# Tuning a minibinder against a YtkA-like protein, mutation by mutation

The target, a bacterial YtkA-like domain-containing protein: MQKSGKVKRMKVSLRRMLTAGCILLAVGLAGCPAPAPKPDPVAPPVLPPVVQKDRIFVKKLSISPSAVSAGETFNRQLNYSISAEKTGKIRFTEVIVVSGKAINMELSRKVLEKGNGNHVSSFQFKIPNGLPPGEYRLITNLIYGKSSRKATGRFTVK

The starting minibinder, 63 residues long: DEEFLEALRRDPDMPFEEFLMIYYLAMRRALGVGPGEQLTLSRRMIERIRRIYEELKRRAAAQ

Backbone model:
Amino acid sequence: MQKSGKVKRMKVSLRRMLTAGCILLAVGLAGCPAPAPKPDPVAPPVLPPVVQKDRIFVKKLSISPSAVSAGETFNRQLNYSISAEKTGKIRFTEVIVVSGKAINMELSRKVLEKGNGNHVSSFQFKIPNGLPPGEYRLITNLIYGKSSRKATGRFTVK
Amino acid sequence: DEEFLEALRRDPDMPFEEFLMIYYLAMRRALGVGPGEQLTLSRRMIERIRRIYEELKRRAAAQ
Repeated sequence: MQKSGKVKRMKVSLRRMLTAGCILLAVGLAGCPAPAPKPDPVAPPVLPPVVQKDRIFVKKLSISPSAVSAGETFNRQLNYSISAEKTGKIRFTEVIVVSGKAINMELSRKVLEKGNGNHVSSFQFKIPNGLPPGEYRLITNLIYGKSSRKATGRFTVK
Repeated sequence: DEEFLEALRRDPDMPFEEFLMIYYLAMRRALGVGPGEQLTLSRRMIERIRRIYEELKRRAAAQ
């Protein structure tokens, strides 16, 4: 069972040694100047970087193919990176929304947990019959804590 | 519901987002929503549709 907090042990223990000899001094020299409050060595001069918030960075979003007909599938790839200095990982929610003139709808919502480094998220979507031709947006939000990162891709239904 | 069940039998691995879109378009037809009009689904309605999907997916697999 280990204690931590590494006791400097106060070396703490110096006192142990304060054995008898020191006692004598305490007596005769009652006027000893109070030990100067020597500035203890403040442990770290190192300014800890304020623990930076865990962060997600969106790098690239692509949709391929970007023009599709009913029955065809596009693949959306999202490249992002995570910097989570405190815990090494971030728990976040990926929300994907399709938006067009006649539609604005959440298609997918997933809770994910990813570590530091670069990541790729893939989302494949098959175009249903009856989706009107036109321009559409596929909006991805990565939501973590009070923050979010958004990436938008466009596709055309023929 | 028979249309949706048949779609899931035809494609047992259909992901929810594909089913959701199919369901949405069927709702538009059933409600008479015009081609340029938007029908917005709340998150609550989407979760209800997810439960329908899971139920129908189980029924499709039981065949």

The site is a patch of strands and loops, with the target's greasy I103, M105, L107, F123, F125 and P128 flanked by its charged E106, R109 and K126. The binder lays helix 2 across it, helped by the following loop and the start of helix 3. Contact residues numbered 98 and up are the target's, and lower numbers are the binder's unless noted.

Every structure and binding effect here is computed, not measured. Each candidate is built from, and compared with, the best design so far, called the working design.

## E to D at position 17, E to K at 18, Y to D at 24

E17 rests on the target's L107, F123 and F125, and E18 on K126. Y24 covers I103 and M105 and hydrogen-bonds to the A102 backbone. Does this candidate hold onto the target as well as before?

Prediction: No, it holds on far less well, and no reliable bound structure emerges. Aspartate puts a charge where a ring covered greasy residues, and K18 faces another lysine. Either could hurt, as could shortening E17.

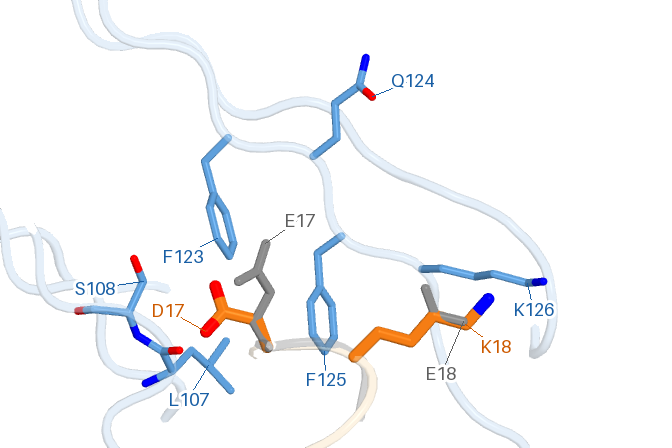
E to D at 17 and E to K at 18 near the target's L107, F125 and K126, overlaid on the earlier pose, with old side chains gray, new ones orange and target residues blue. Dashes in these pictures mark polar contacts in a single prediction; the text follows the consensus of the predictions, so the two can differ.

## E to R at position 18, Y to F at 24

E18 lies against K126, and Y24 bonds to the A102 backbone. What do these mutations do to the strength of the complex?

Prediction: They weaken it greatly, leaving the binder's placement uncertain. Phenylalanine keeps the ring but lacks the hydrogen-bonding hydroxyl, and arginine may repel K126. The two effects cannot be separated here.

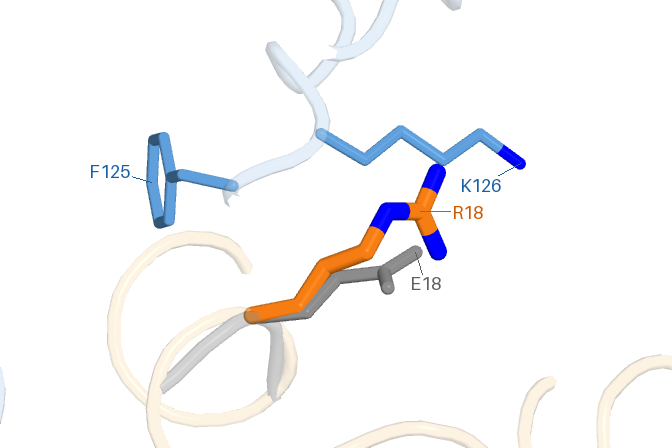
E to R at 18, overlaid on the earlier pose, with the target's F125 and K126.

## M to W at position 21, L to Y at 25, R to W at 28

M21 nestles among I103, M105, F125 and P128. L25 meets P128 and G130, and R28 hydrogen-bonds to the A102 backbone. Is this candidate worse at binding than the working design?

Prediction: Yes, far worse, with no dependable pose. Three rigid rings on one helical face may be more than the site can accommodate.

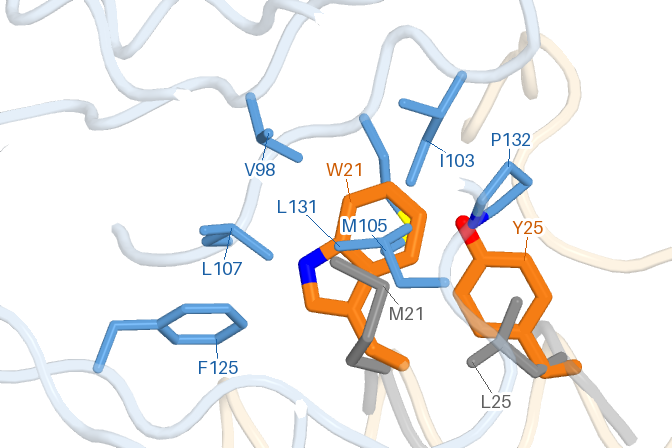
M to W at 21 and L to Y at 25, overlaid on the earlier pose, near the target's I103, M105, F125 and L131.

## E to R at position 18, R to Y at 28

E18 neighbors K126, while R28 reaches the A102 backbone. Is this candidate worth synthesizing for tighter binding?

Prediction: No, it probably binds far worse, and it finds no convincing position on the target. Every candidate with a positive residue at 18 fares badly, which suggests repulsion from K126, though each carries other mutations too.

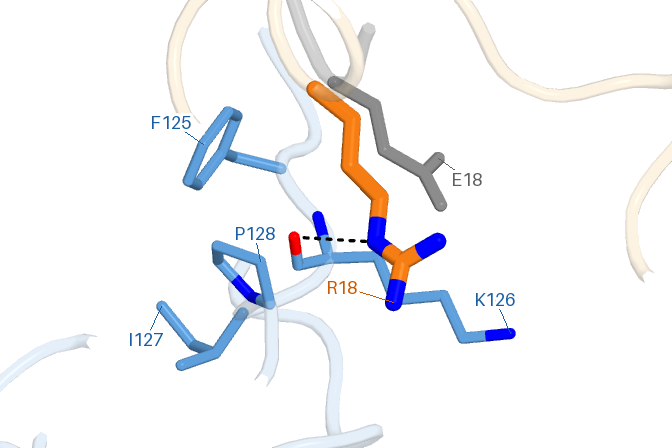
E to R at 18 beside the target's F125, K126 and P128.

## E to I at position 17

E17 lies across L107, F123 and F125. Does isoleucine give better affinity than the working design has?

Prediction: No, much poorer affinity, with no trustworthy pose. Greasy neighbors do not guarantee that a greasy replacement fits. Glutamate may offer the right reach, with a carbon stem for packing and a tip that can stay in water. Both isoleucine and the earlier aspartate are shorter.

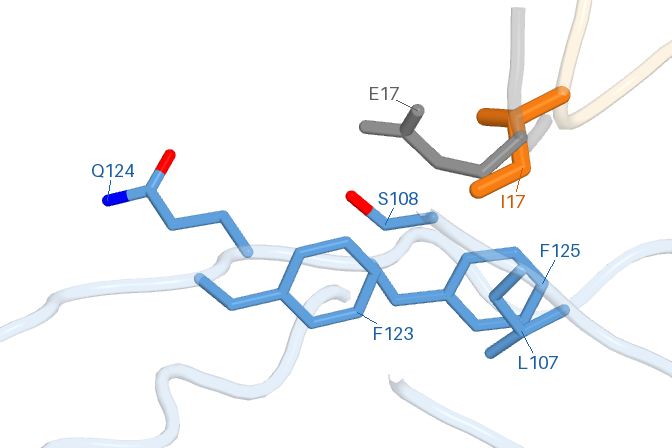
E to I at 17 with the target's L107, F123 and F125.

## Q to K at position 38, L to I at 41

Both sit in the binder's loop, Q38 against A102 and L41 against M105. Does this candidate hold on as well as before?

Prediction: Yes, and even better. K38 and I41 keep the same partners, so the contacts do not explain the gain. Both mutations enter the working design.

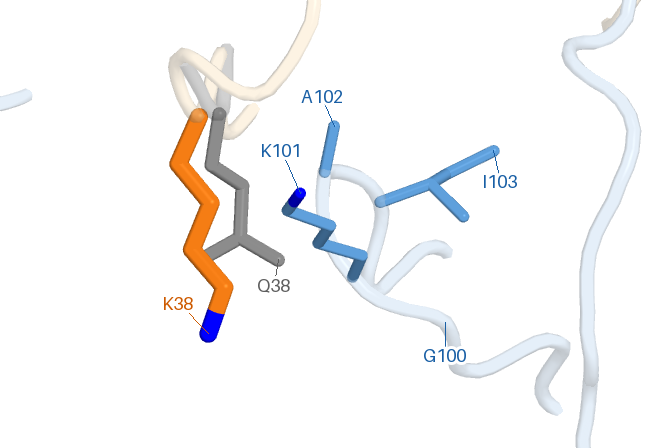
Q to K at 38 near the target's K101, A102 and I103, with the old binder overlaid on the new pose.

## L to F at position 25, L to E at 39

L25 now touches P128, G130 and L131, while the loop's L39 only grazes A102. What happens to the strength of the complex?

Prediction: It weakens sharply. F25 leaves P128 and picks up I103 and P132, E39 makes a backbone-to-backbone hydrogen bond with N104, and E18 forms a salt bridge with K126. Added contacts need not mean a better fit, and these leave the loss unexplained.

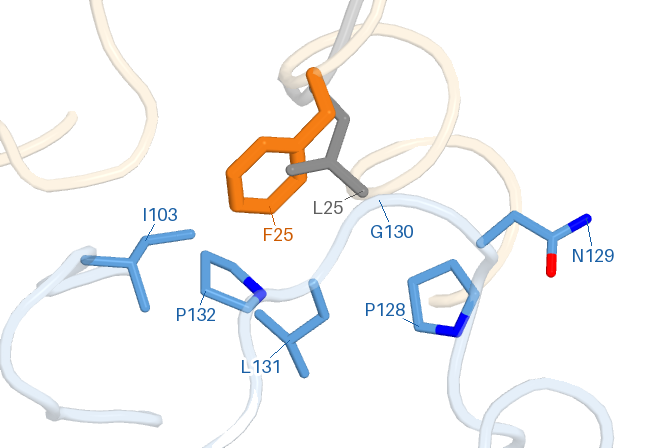
L to F at 25 among the target's I103, P128, G130, L131 and P132.

## L to F at position 39

L39 has just that glancing contact with A102. Is the phenylalanine candidate worse at binding than the working design?

Prediction: No, it is better, and F39 is carried forward. The ring still only brushes A102, while M21 trades I103 for L131. The benefit may be indirect, perhaps through how the loop settles.

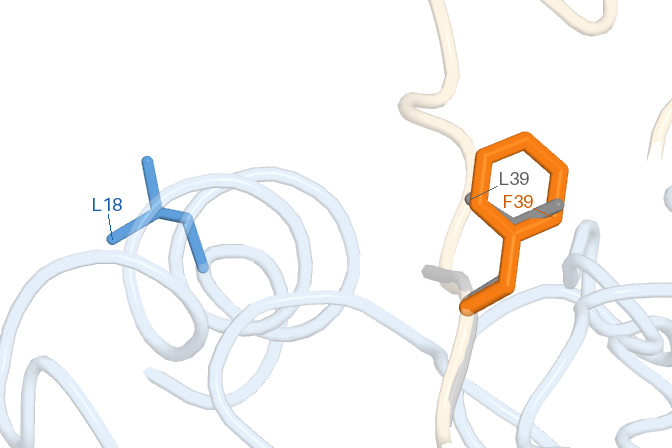
L to F at 39, shown with the target's L18.

## L to I at position 20, R to Y at 43

L20 leans on M105. R43, in helix 3, lies against the like-charged R109. Is this candidate worth making for tighter binding?

Prediction: No, it probably binds worse. I20 keeps M105, and Y43 keeps R109 without the charge conflict, while M21 shifts from L131 back to I103. The cause is unclear, though isoleucine's early branching suits helices less well than leucine's shape does.

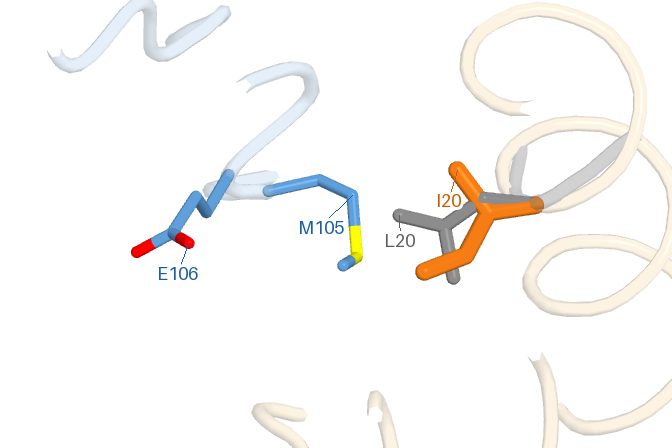
L to I at 20 by the target's M105 and E106, with the old binder overlaid on the new pose.

## L to K at position 20, K to I at 38, R to I at 43

The outgoing residues touch M105, A102 and R109, respectively. Does this trio improve affinity?

Prediction: No, affinity is much poorer, and the pose becomes unreliable. A charge against greasy M105 is a plausible culprit, but the isoleucines may contribute.

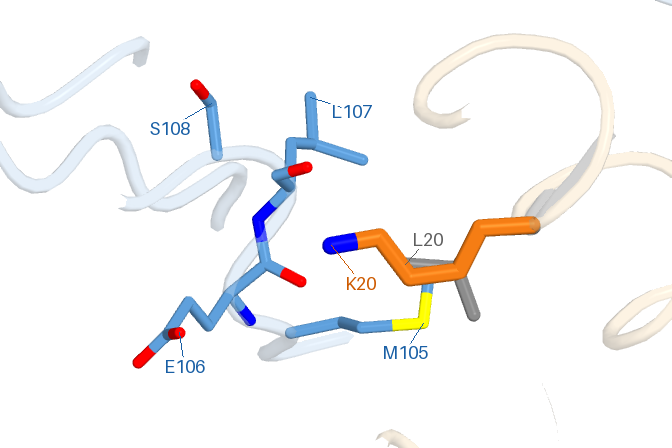
L to K at 20, overlaid on the earlier pose, along the target's M105 to S108.

## G to F at position 36, K to Y at 38

In the loop, G36 skims A102 and K38 rests on it. Does this candidate hold on as well as before?

Prediction: Yes, about as well. Y38 spreads over A102, I103 and N104, and F39 and T40 gain hydrogen bonds to the target's backbone, while F36 stays peripheral. The loop seems to tolerate rings without profiting from them. The working design is unchanged.

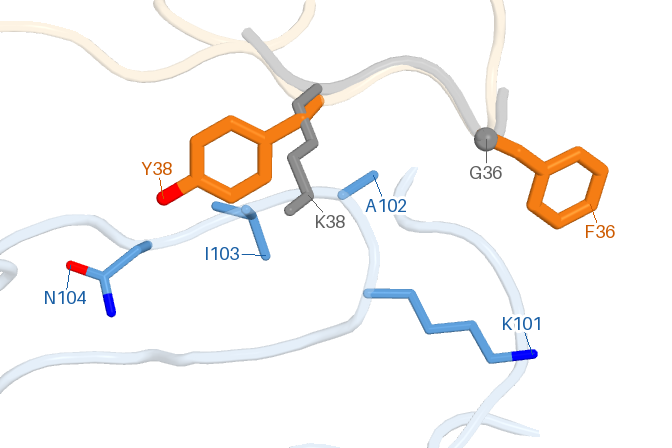
K to Y at 38 and G to F at 36 near the target's A102, I103 and N104.

## L to F at position 25, R to Q at 28

L25 sits on G130 and L131, and R28 at this stage only brushes A102 and I103. What does the pair do to the complex?

Prediction: It weakens it greatly. F25 keeps the same partners, and Q28 has no lasting contact, though Y24 regains its bond to A102. A ring at 25 again accompanies a large loss, but shortening R28 could also matter.

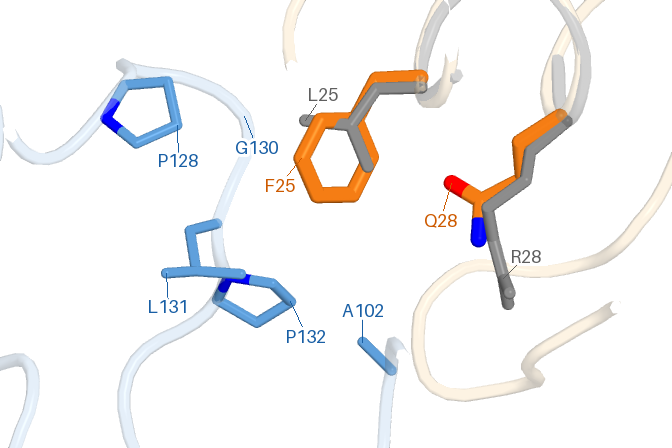
L to F at 25 and R to Q at 28 with the target's A102, G130 and L131, the old binder overlaid on the new pose.

## L to R at position 20

L20 contacts M105. Is the arginine candidate worse at binding than the working design?

Prediction: Yes, far worse, with no credible bound arrangement. This mutation acts alone, and together with the lysine result it suggests that a long, positive side chain does not fit against this strand.

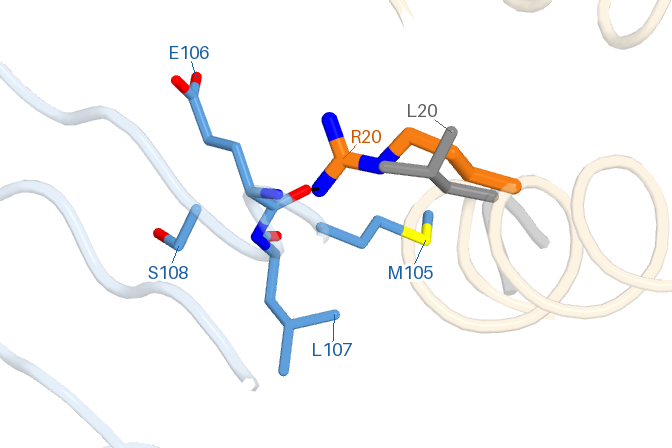
L to R at 20 beside the target's M105, E106, L107 and S108.

## L to M at position 25, E to A at 37

L25 covers G130 and L131, and the loop's E37 is only fleetingly near A102. Is this candidate worth synthesizing?

Prediction: No, it probably binds far worse. M25 trades L131 for P128, M21 also leaves L131, and E17 loses F125, while A37 stays marginal. Methionine may seat the helix differently, though its effect is not isolated.

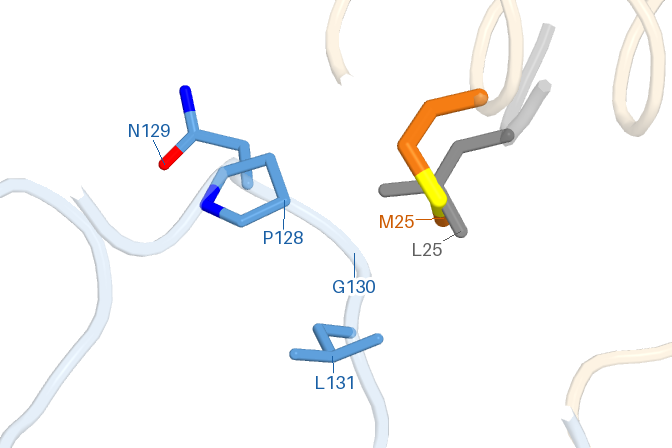
L to M at 25 near the target's P128, G130 and L131.

## P to S at position 15, F to W at 16, L to N at 20

P15 and F16, where helix 2 begins, have no persistent target contact. L20 lies on M105. Does this set give better affinity?

Prediction: Yes, better affinity, and all three join the working design. N20 still touches M105 and hydrogen-bonds to the backbone of E106 and L107. W16 grazes L107, and S15 stays clear. Elsewhere, E17 hydrogen-bonds to S108 and D11 forms a salt bridge with K126, while I41 leaves M105.

Asparagine's short, neutral amide can both donate and accept hydrogen bonds, which suits exposed strand backbone. That is an appealing explanation, but the three mutations share the credit.

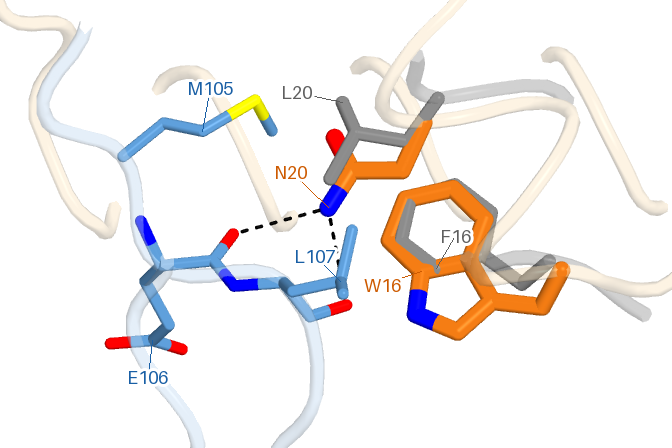
L to N at 20 and F to W at 16 with the target's M105, E106 and L107.

## N to L at position 20, M to L at 21

N20 bonds to the strand backbone, and M21 reaches V98, M105, L107, F125, P128 and L131. Does this candidate hold on as well as before?

Prediction: No, it holds on far less well. L20 touches L107 but loses the hydrogen bonds, L21 misses V98 and L107, and E17 lets go of S108. Losing asparagine's amide and losing methionine's reach could each contribute.

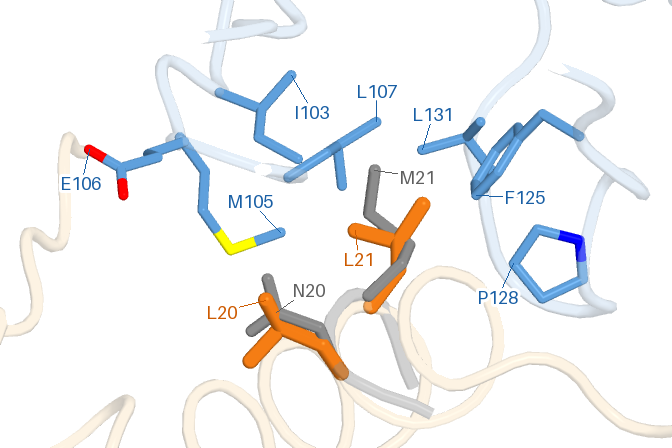
M to L at 21 and N to L at 20 among the target's M105, E106, L107, F125 and L131.

## D to S at position 13

D13 sits in a loop, with no stable target contact. What does serine do to the strength of the complex?

Prediction: Nothing notable. S13 is just as uninvolved, which likely explains why the change matters little. The working design keeps D13.

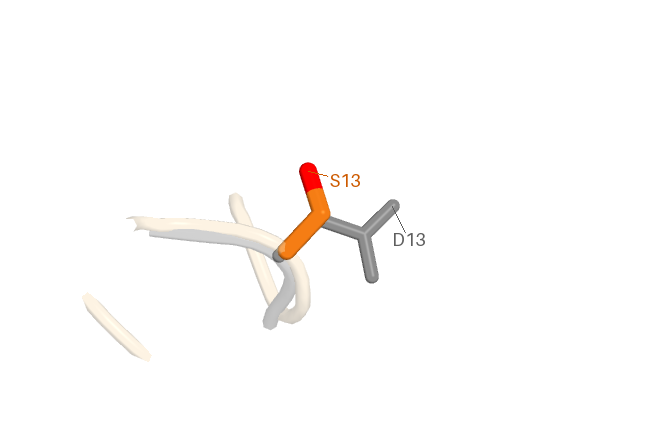
D to S at 13, with no target residue near enough to draw.

## D to N at position 11, R to E at 43

D11 forms a salt bridge with K126, and R43 lies against R109. Is this candidate worse at binding than the working design?

Prediction: Yes, it is worse. E43 gains a salt bridge with R109 but sits near the negative E106, exchanging one charge conflict for another. N11 keeps only slight contact with K126, so the lost salt bridge may also cost something.

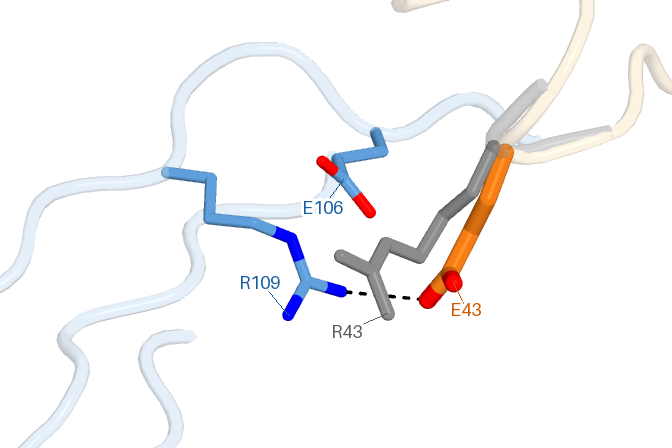
R to E at 43 with the target's E106 and R109.

## The final design

The best design overall: DEEFLEALRRDPDMSWEEFNMIYYLAMRRALGVGPGEKFTISRRMIERIRRIYEELKRRAAAQ

It carries P to S at position 15, F to W at 16, L to N at 20, Q to K at 38, L to F at 39 and L to I at 41. It is predicted to bind far better than the start, with a confidently modelled interface.

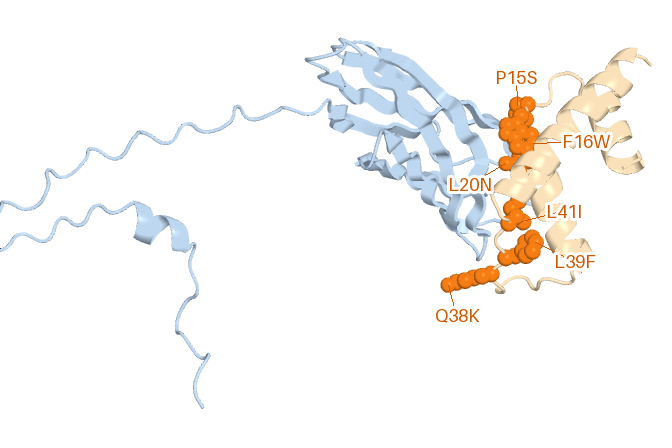
The whole final complex, with the target pale blue, the binder pale orange and side chains that differ from the start as orange spheres.

## What this target wants

The predictions favor helix 2 as the main binding surface, with a flexible methionine at 21 in the target's greasy patch, tyrosine at 24 over I103 and M105, and leucine at 25 against G130 and L131. Around that core, they favor glutamate at 17 by L107 and S108, asparagine at 20 for the strand backbone, and arginine at 28 for the A102 backbone. Near K126, acidic residues at 11 and 18 fare best. In the loop, phenylalanine at 39 helps despite little direct contact.

They disfavor isoleucine at 17 and arginine at 20 most clearly. On evidence from combined mutations, also avoid positive charge at 18, bulky rings at 21, 25 and 28, and replacing Y24 or R43. A substitution chosen for the target's R109 has to suit nearby E106 as well.